Interviewer: The target is a fungal protein from Mucoromycota, Hypervirulence associated protein TUDOR domain-containing protein, or possibly one domain of it: MPVGKNDIKLGDRVEYHPIGGAPQLSTGVVEEILTETRAAGDTGVIVQASEEEPRIVIKNDNTGKASAYKLTNIEKKL

The starting binder is a nanobody, numbered sequentially along its chain: QVQLQESGGGLVQAGGSLRLSCAASGYDSPIIFMGWYRQAPGKEREFVAAINSRGQILYADSVKGRFTISRDNAKNTVYLQMNSLKPEDTAVYYCAALTLRSPRELYWGQGTQVTVSS

This is the structural model for those sequences.
């Protein structure tokens, strides 16, 4: 069952695909939920975001780095 | 405490041009993002254009080809050149910024009014 925008909250732990379309999974913690376009994560990359298509900033459990992802990158809540 | 001062707003006829400026001061760490947003009466604030410290630029689809963002790194000032203005561009335009030490919370300017008459 795909994860919807209302299923994700700050502080949630998630399993996700860092590379879309690839089988590799990582785990992390949701640090921000962005609903407007702005710079995101540790890299400061400007990401497009809206209420309809939010971006989820996830801090990777292994590396400690935070990056922004689409909801479709998230496999499930943990 | 970061302060952002917008200028250059005003009244202009459709088809005209304006140039907005936003000067940053009071920052205690480098500015890593500066952007323009706008809010028309009764509407939610929307993204217009932004630039980050790596030179990435992004425009909202509604302004592509008409608006150009640029930055003077020496002055921590960003500019928004607005050409071919339309009445639907009428809004209060806000500058916003992120700093390296506070990368999650936007600092906002007070806004400058842009009014485009037909």
């Amino acid at each position: 069952m795909p994860v919807g925008k209302n299923d994700i909250k700050l502080g949630d732990r998630v399993e996700y695909h860092p590379i879309g379309g690839a089988p590799q999974l990582s785990t992390g913690v949701v640090e921000e939920i962005l609903t407007e376009t702005r710079a995101a994560g540790d890299t400061g990359v400007i990401v497009q975001a809206s209420e309809e298509e939010p971006r989820i900033v996830i801090k990777n459990d292994n590396t400690g780095k935070a990056s922004a992802y689409k909801l479709t990158n998230i496999e499930k809540k943990l | 405490q970061v302060q952002l001062q917008e200028s250059g707003g005003g009244l202009v006829q459709a088809g005209g041009s304006l140039r907005l400026s936003c000067a940053a001061s009071g920052y205690d760490s480098p500015i890593i993002f500066m952007g323009w947003y706008r809010q028309a009466p009764g509407k939610e604030r929307e993204f217009v254009a932004a630039i980050n410290s790596r030179g990435q630029i992004l425009y909202a689809d509604s302004v592509k080809g008409r608006f150009t963002i640029s930055r003077d790194n020496a002055k921590n000032t960003v500019y928004l050149q607005m050409n071919s203005l339309k009445p639907e561009d009428t809004a209060v335009y806000y500058c916003a910024a992120l700093t390296l030490r506070s990368p999650r919370e936007l600092y906002w300017g007070q806004g400058t009014q842009v009014t485009v008459s037909s």

Where do they meet?

Designer: On target strands and loops from E31 to Q48. The nanobody's CDR1 and CDR2 gather around target I46, its framework meets E36 and T37, and CDR3 reaches R38, E31 and E32. All structures and changes in binding here come from computation, not measurement. Each trial is compared with the reference, the best design so far.

Interviewer: What happens with Q56->L in CDR2?

Designer: Q56 rests against target I46 and hydrogen-bonds to its backbone. The swap is predicted to be damaging, and no reliable bound arrangement emerges. A purely greasy side chain may be a poor neighbor for that polar backbone.

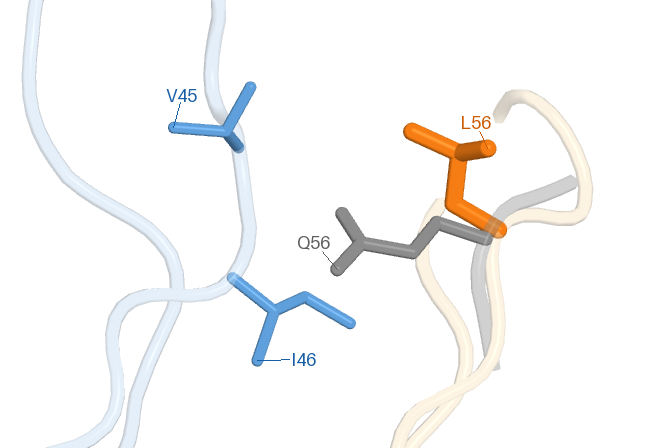
Q56->L beside target V45 and I46, with the old side chain gray, the new one orange and target residues blue. In every panel, a dashed line is a polar contact in that particular model; the discussion ignores those that don't recur across predictions.

Interviewer: And S102->R in CDR3?

Designer: S102 has no lasting contact with the target. Arginine is predicted to be advantageous and joins the reference. It forms salt bridges with target E31 and D42, although binder R104 gives up its bridge to E31 and P103 its backbone bond to target R38. A longer side chain probably helps by reaching the acidic patch.

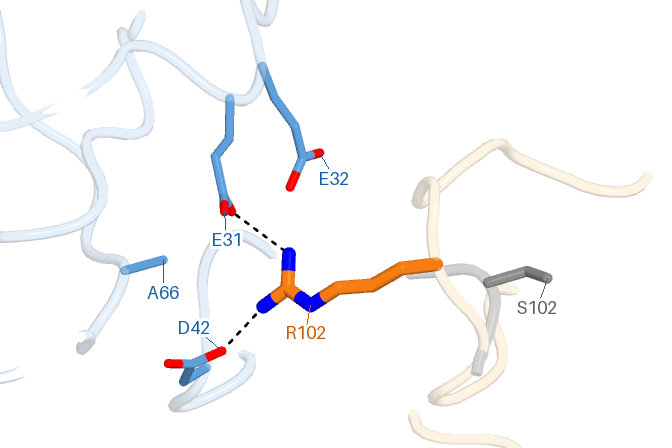
S102->R with target E31, E32, D42 and A66, the old binder laid onto the new pose.

Interviewer: What about E105->I in the same loop?

Designer: E105 makes no steady contact either. The swap is predicted to be tolerated, with essentially no change, so the reference stays. Isoleucine also stays clear of the target, which may explain the indifference.

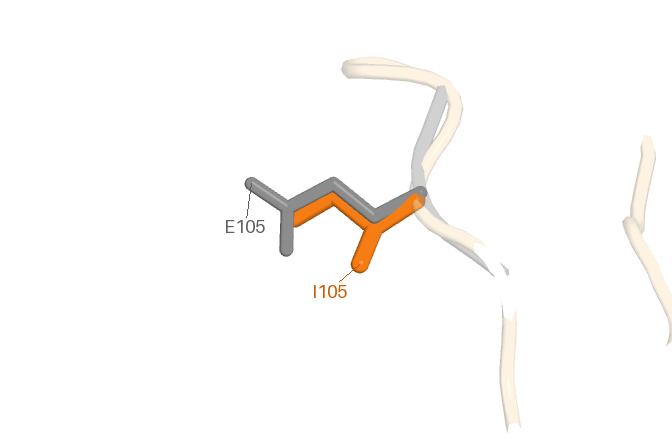
E105->I, with no target residue close enough to draw.

Interviewer: How does F33->R fare in CDR1?

Designer: F33 lies against target R38, A39 and I46. Here the prediction is severely damaging, with no dependable pose. I infer that a long, positive side chain fits badly between nonpolar groups and the target's own arginine.

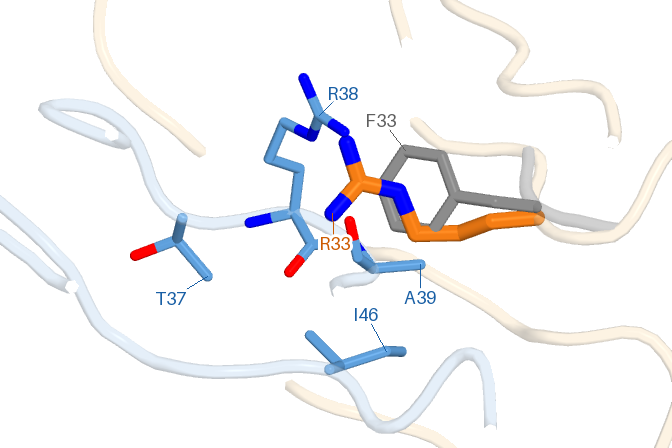
F33->R near target T37, R38, A39 and I46, the variant laid onto the earlier pose.

Interviewer: Suppose Q56->V, L58->Y, R104->A and L106->W come together.

Designer: Q56 and L58 flank target I46, with L58 also touching Q48. R104 contacts target E32 and hydrogen-bonds with R38 and G41, while L106 leans on R38. The set is predicted to be very damaging. No convincing complex forms, and no single swap can be blamed.

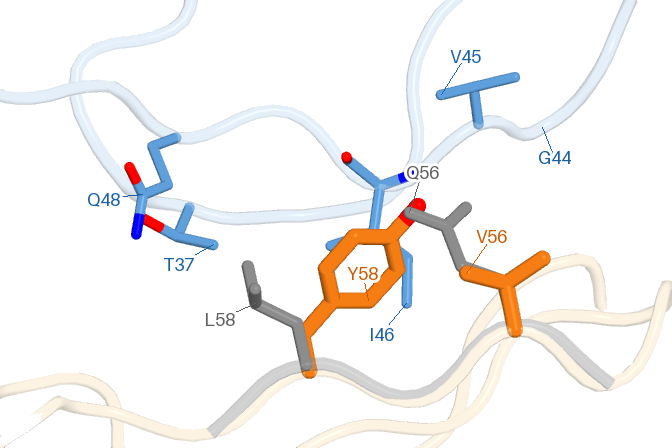
L58->Y and Q56->V near target V45, I46 and Q48, the variant laid onto the earlier pose.

Interviewer: What does N52->H do in CDR2?

Designer: N52 hydrogen-bonds to the backbone of target G44 and touches I46. Histidine is predicted to be damaging. It sits against G44 but loses the bond and the I46 contact, while binder W108 picks up target E36. Asparagine's compact amide probably matches this backbone better than a ring does.

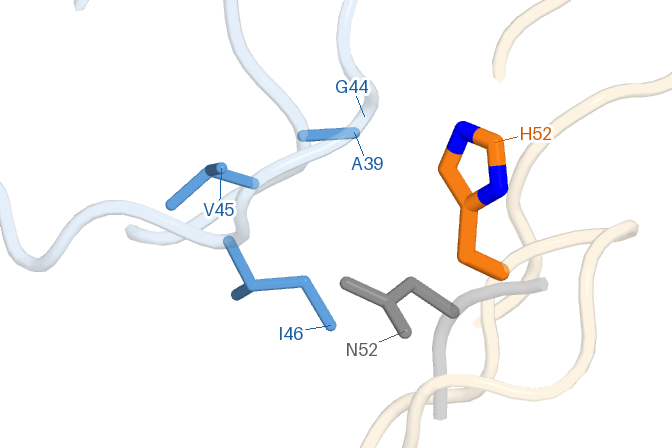
N52->H beside target A39, G44, V45 and I46.

Interviewer: And A50->K nearby?

Designer: A50 only grazes target I46. Lysine there is predicted to be highly damaging, leaving the binding pose uncertain. There is probably little room for a long, charged chain beside that hydrophobic residue.

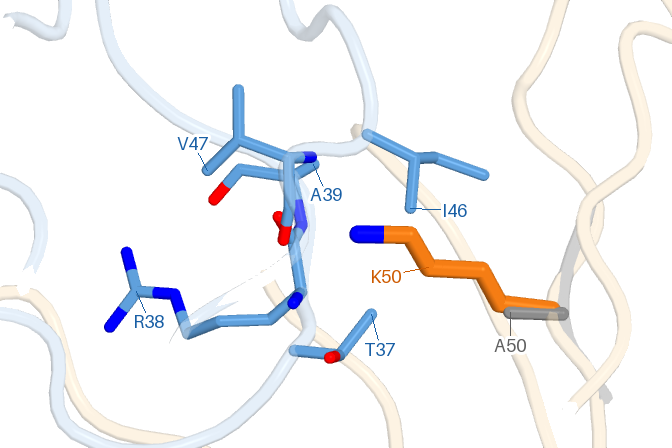
A50->K near target R38, A39 and I46, the variant laid onto the earlier pose.

Interviewer: Back at position 56, what about Q56->R?

Designer: Glutamine still has its backbone bond and packing at target I46. Arginine is predicted to be advantageous, and this becomes the reference. Yet R56 merely brushes I46, and the gain elsewhere is binder W108 against target E36. The contacts don't explain the result well. The bond is evidently dispensable, so leucine's trouble may have been its lack of polarity.

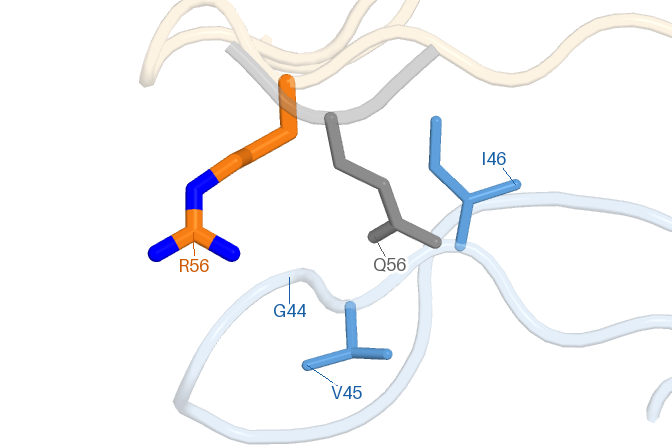
Q56->R beside target G44, V45 and I46.

Interviewer: How about F33->A, R56->Q and L98->A?

Designer: F33 and L98 both contact target R38 and A39, with F33 also on I46, which R56 skims. The combination is predicted to be strongly damaging. The binder shifts: Q56 regains its bond, but A33 hardly reaches the target, A98 loses contact, and R102 loses its bridge to target E31. Shrinking both hydrophobic side chains may leave R38 and A39 too poorly covered.

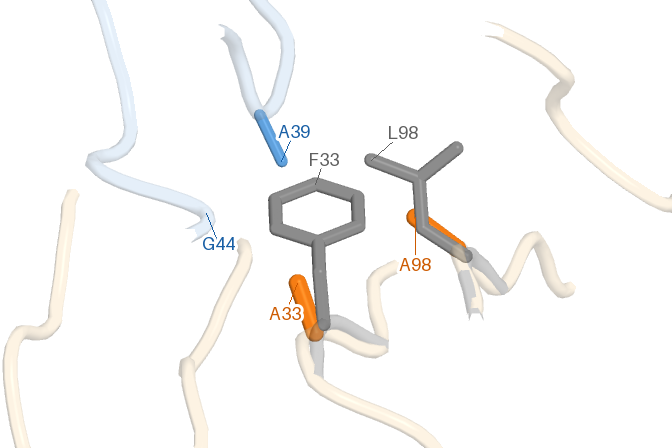
F33->A and L98->A with target A39 and G44, the old binder laid onto the new pose.

Interviewer: Take I51->N, I57->K, L58->Y and R104->Y.

Designer: I51 and I57 lightly touch target I46, and L58 sits against it. R104 has a salt bridge to target E32 and a backbone bond to R38. Together the swaps are predicted to be severely damaging, without a trustworthy pose. Losing the positive charge or disturbing CDR2 could each contribute.

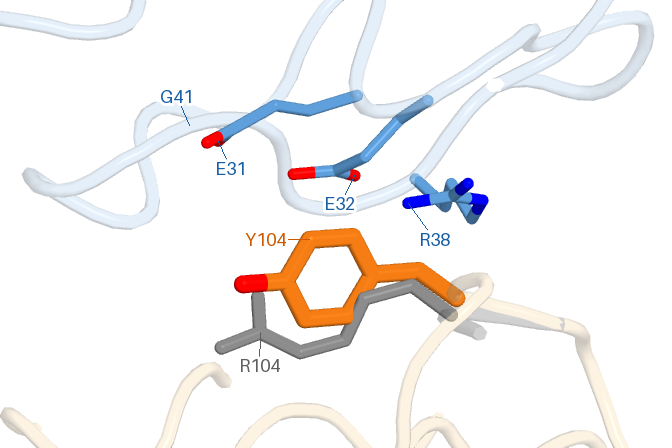
R104->Y near target E31, E32, R38 and G41, the variant laid onto the earlier pose.

Interviewer: What of I51->V, I57->V, L98->W and R102->L?

Designer: The isoleucines are at the fringe of target I46, L98 covers R38 and A39, and R102 pairs with E31. This trial is predicted to be very damaging, and the binder finds no clear placement. Tryptophan might crowd R38 and A39, though nothing isolates it.

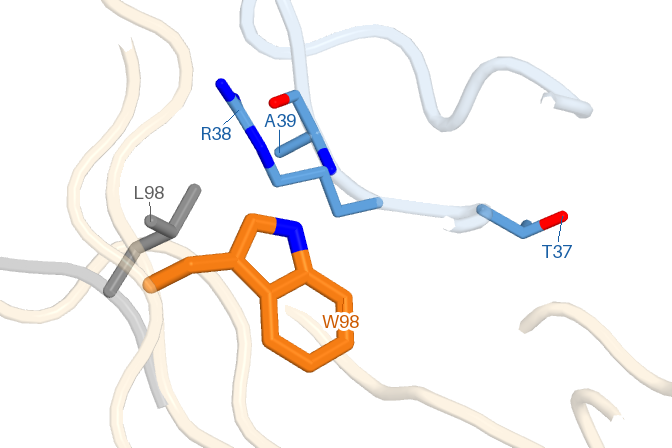
L98->W near target T37, R38 and A39, the variant laid onto the earlier pose.

Interviewer: And A50->L, R56->K, L98->K and R104->V?

Designer: A50 and R56 graze target I46, L98 lies on R38 and A39, and R104 holds E32 and R38. A heavily damaging effect is predicted, with no reliable complex. One possibility is that the swaps remove positive charge near the target's acids and add it beside R38.

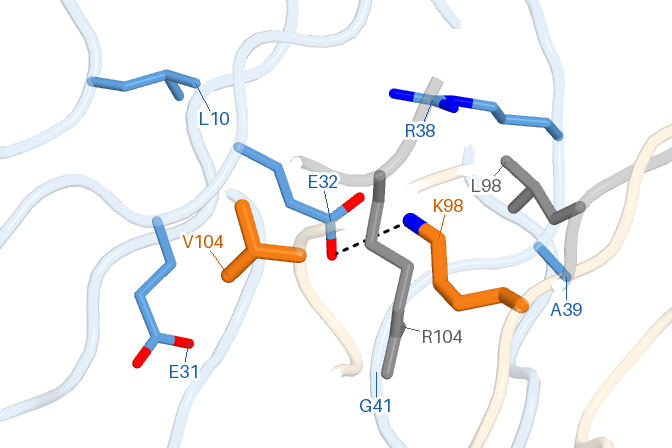
R104->V and L98->K near target E31, E32, R38 and A39.

Interviewer: What follows from F33->A, R56->Q, T99->L and E105->I?

Designer: F33 contacts target R38, A39 and I46, R56 brushes I46, and T99 and E105 have no steady partners. This set is predicted to be advantageous, and the reference takes all four. The pose shifts, bringing binder I32 and N52 against target G44 and A50 against I46. Q56 recovers its bond, while some CDR3 packing is lost. A33 makes only faint contact, and L99 and I105 nothing steady.

Alanine may let the neighboring residues settle closer. The earlier trial with F33->A and R56->Q also removed L98, which suggests that leucine matters, but positions 99 and 105 differ too.

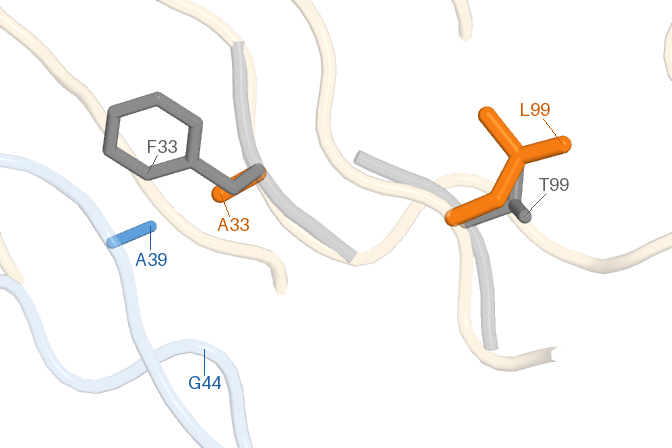
F33->A and T99->L with target A39 and G44, the old binder laid onto the new pose.

Interviewer: Consider A50->L, R54->K and R102->S.

Designer: A50 now rests on target I46, and R54 on T43. R102 bridges to target E31 and D42, though it lies near the like-charged K59. The swaps are predicted to be strongly damaging. L50 reaches R38 as well as I46, K54 scarcely meets T43, S102 loses contact, and binder R104 loses its backbone bond to R38. Retreating from the acidic patch is a plausible cause, as is crowding at position 50.

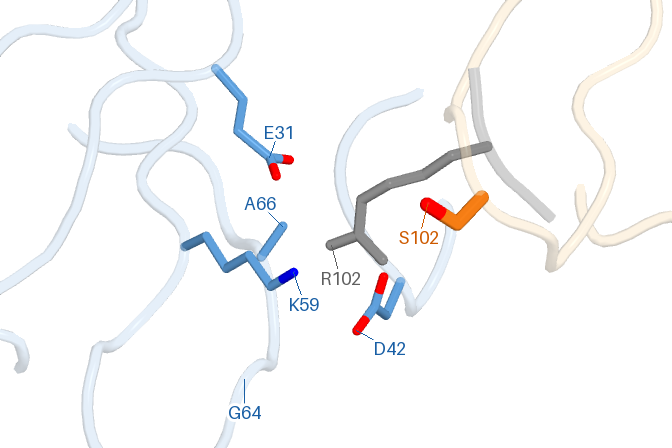
R102->S with target E31, D42, K59, G64 and A66.

Interviewer: What about R54->G, L100->G and R102->W?

Designer: R54 touches target T43, L100 skims D42, and R102 has those same salt bridges. The trio is predicted to be advantageous and is carried into the reference. Neither glycine makes steady contact. W102 lies against target E31, binder I32 gains T43, and R104 gains a salt bridge to E31. Tryptophan may keep E31 covered without repelling target K59, while R104 supplies the charge, but the credit can't be divided.

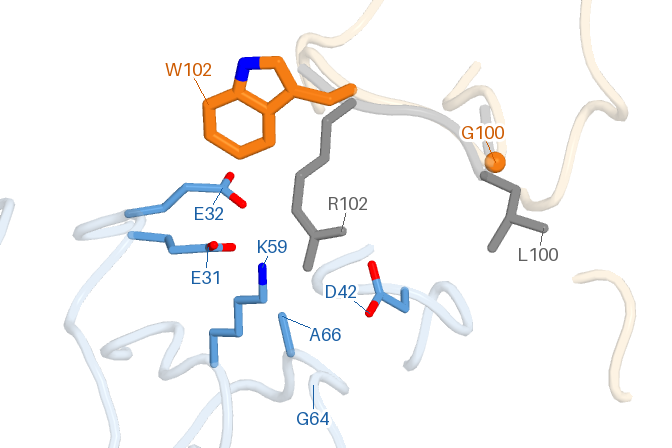
R102->W and L100->G with target E31, E32, D42 and K59.

Interviewer: And Q56->E, L98->S and L106->F?

Designer: Q56 bonds to the backbone of target I46, L98 touches A39, and L106 touches R38. The result is predicted to be very damaging, with no credible pose. Glutamate lacks glutamine's hydrogen-bond donor and serine offers little hydrophobic surface, so either could contribute, as could phenylalanine's bulk.

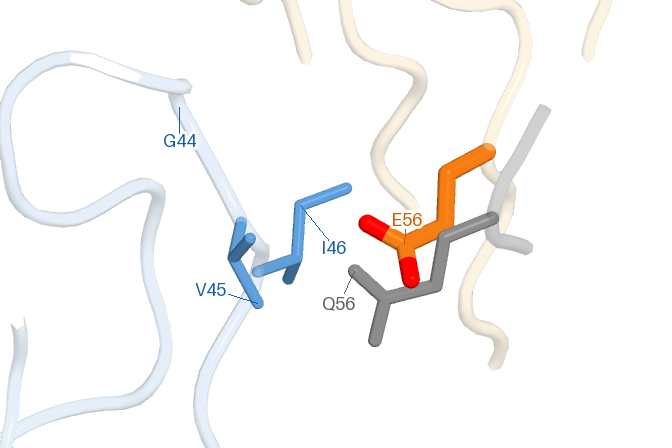
Q56->E beside target G44, V45 and I46.

Interviewer: Which design is best overall?

Designer: The last reference, predicted to be far better than the start, with a confidently modelled interface. It carries F33->A, R54->G, T99->L, L100->G, S102->W and E105->I, with glutamine restored at 56.

Its sequence is: QVQLQESGGGLVQAGGSLRLSCAASGYDSPIIAMGWYRQAPGKEREFVAAINSGGQILYADSVKGRFTISRDNAKNTVYLQMNSLKPEDTAVYYCAALLGRWPRILYWGQGTQVTVSS

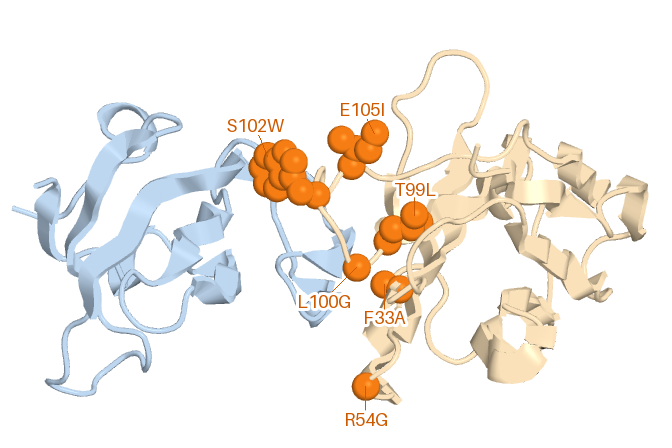
The final complex, with the target pale blue, the binder pale orange and side chains that differ from the start as orange spheres.

Interviewer: So what does this target want from a binder?

Designer: The predictions favor a snug, largely nonpolar surround for target I46, from a small A50 and from L58, with binder I32 against T43 and G44. They favor polar partners for the neighboring backbone: asparagine at 52, and glutamine or arginine at 56. Binder L98 and L106 cover target A39 and R38, while framework Y37, F47 and R45 hold T37 and E36.

At the acidic patch, they favor R104, which bridges to target E31, E32 and D42, plus a large side chain at 102, arginine or tryptophan, that reaches E31.

They argue against long positive side chains at binder positions 33 and 50, histidine at 52 and leucine at 56. Replacing L98 or R104 also looks risky, though that evidence comes only from combined swaps.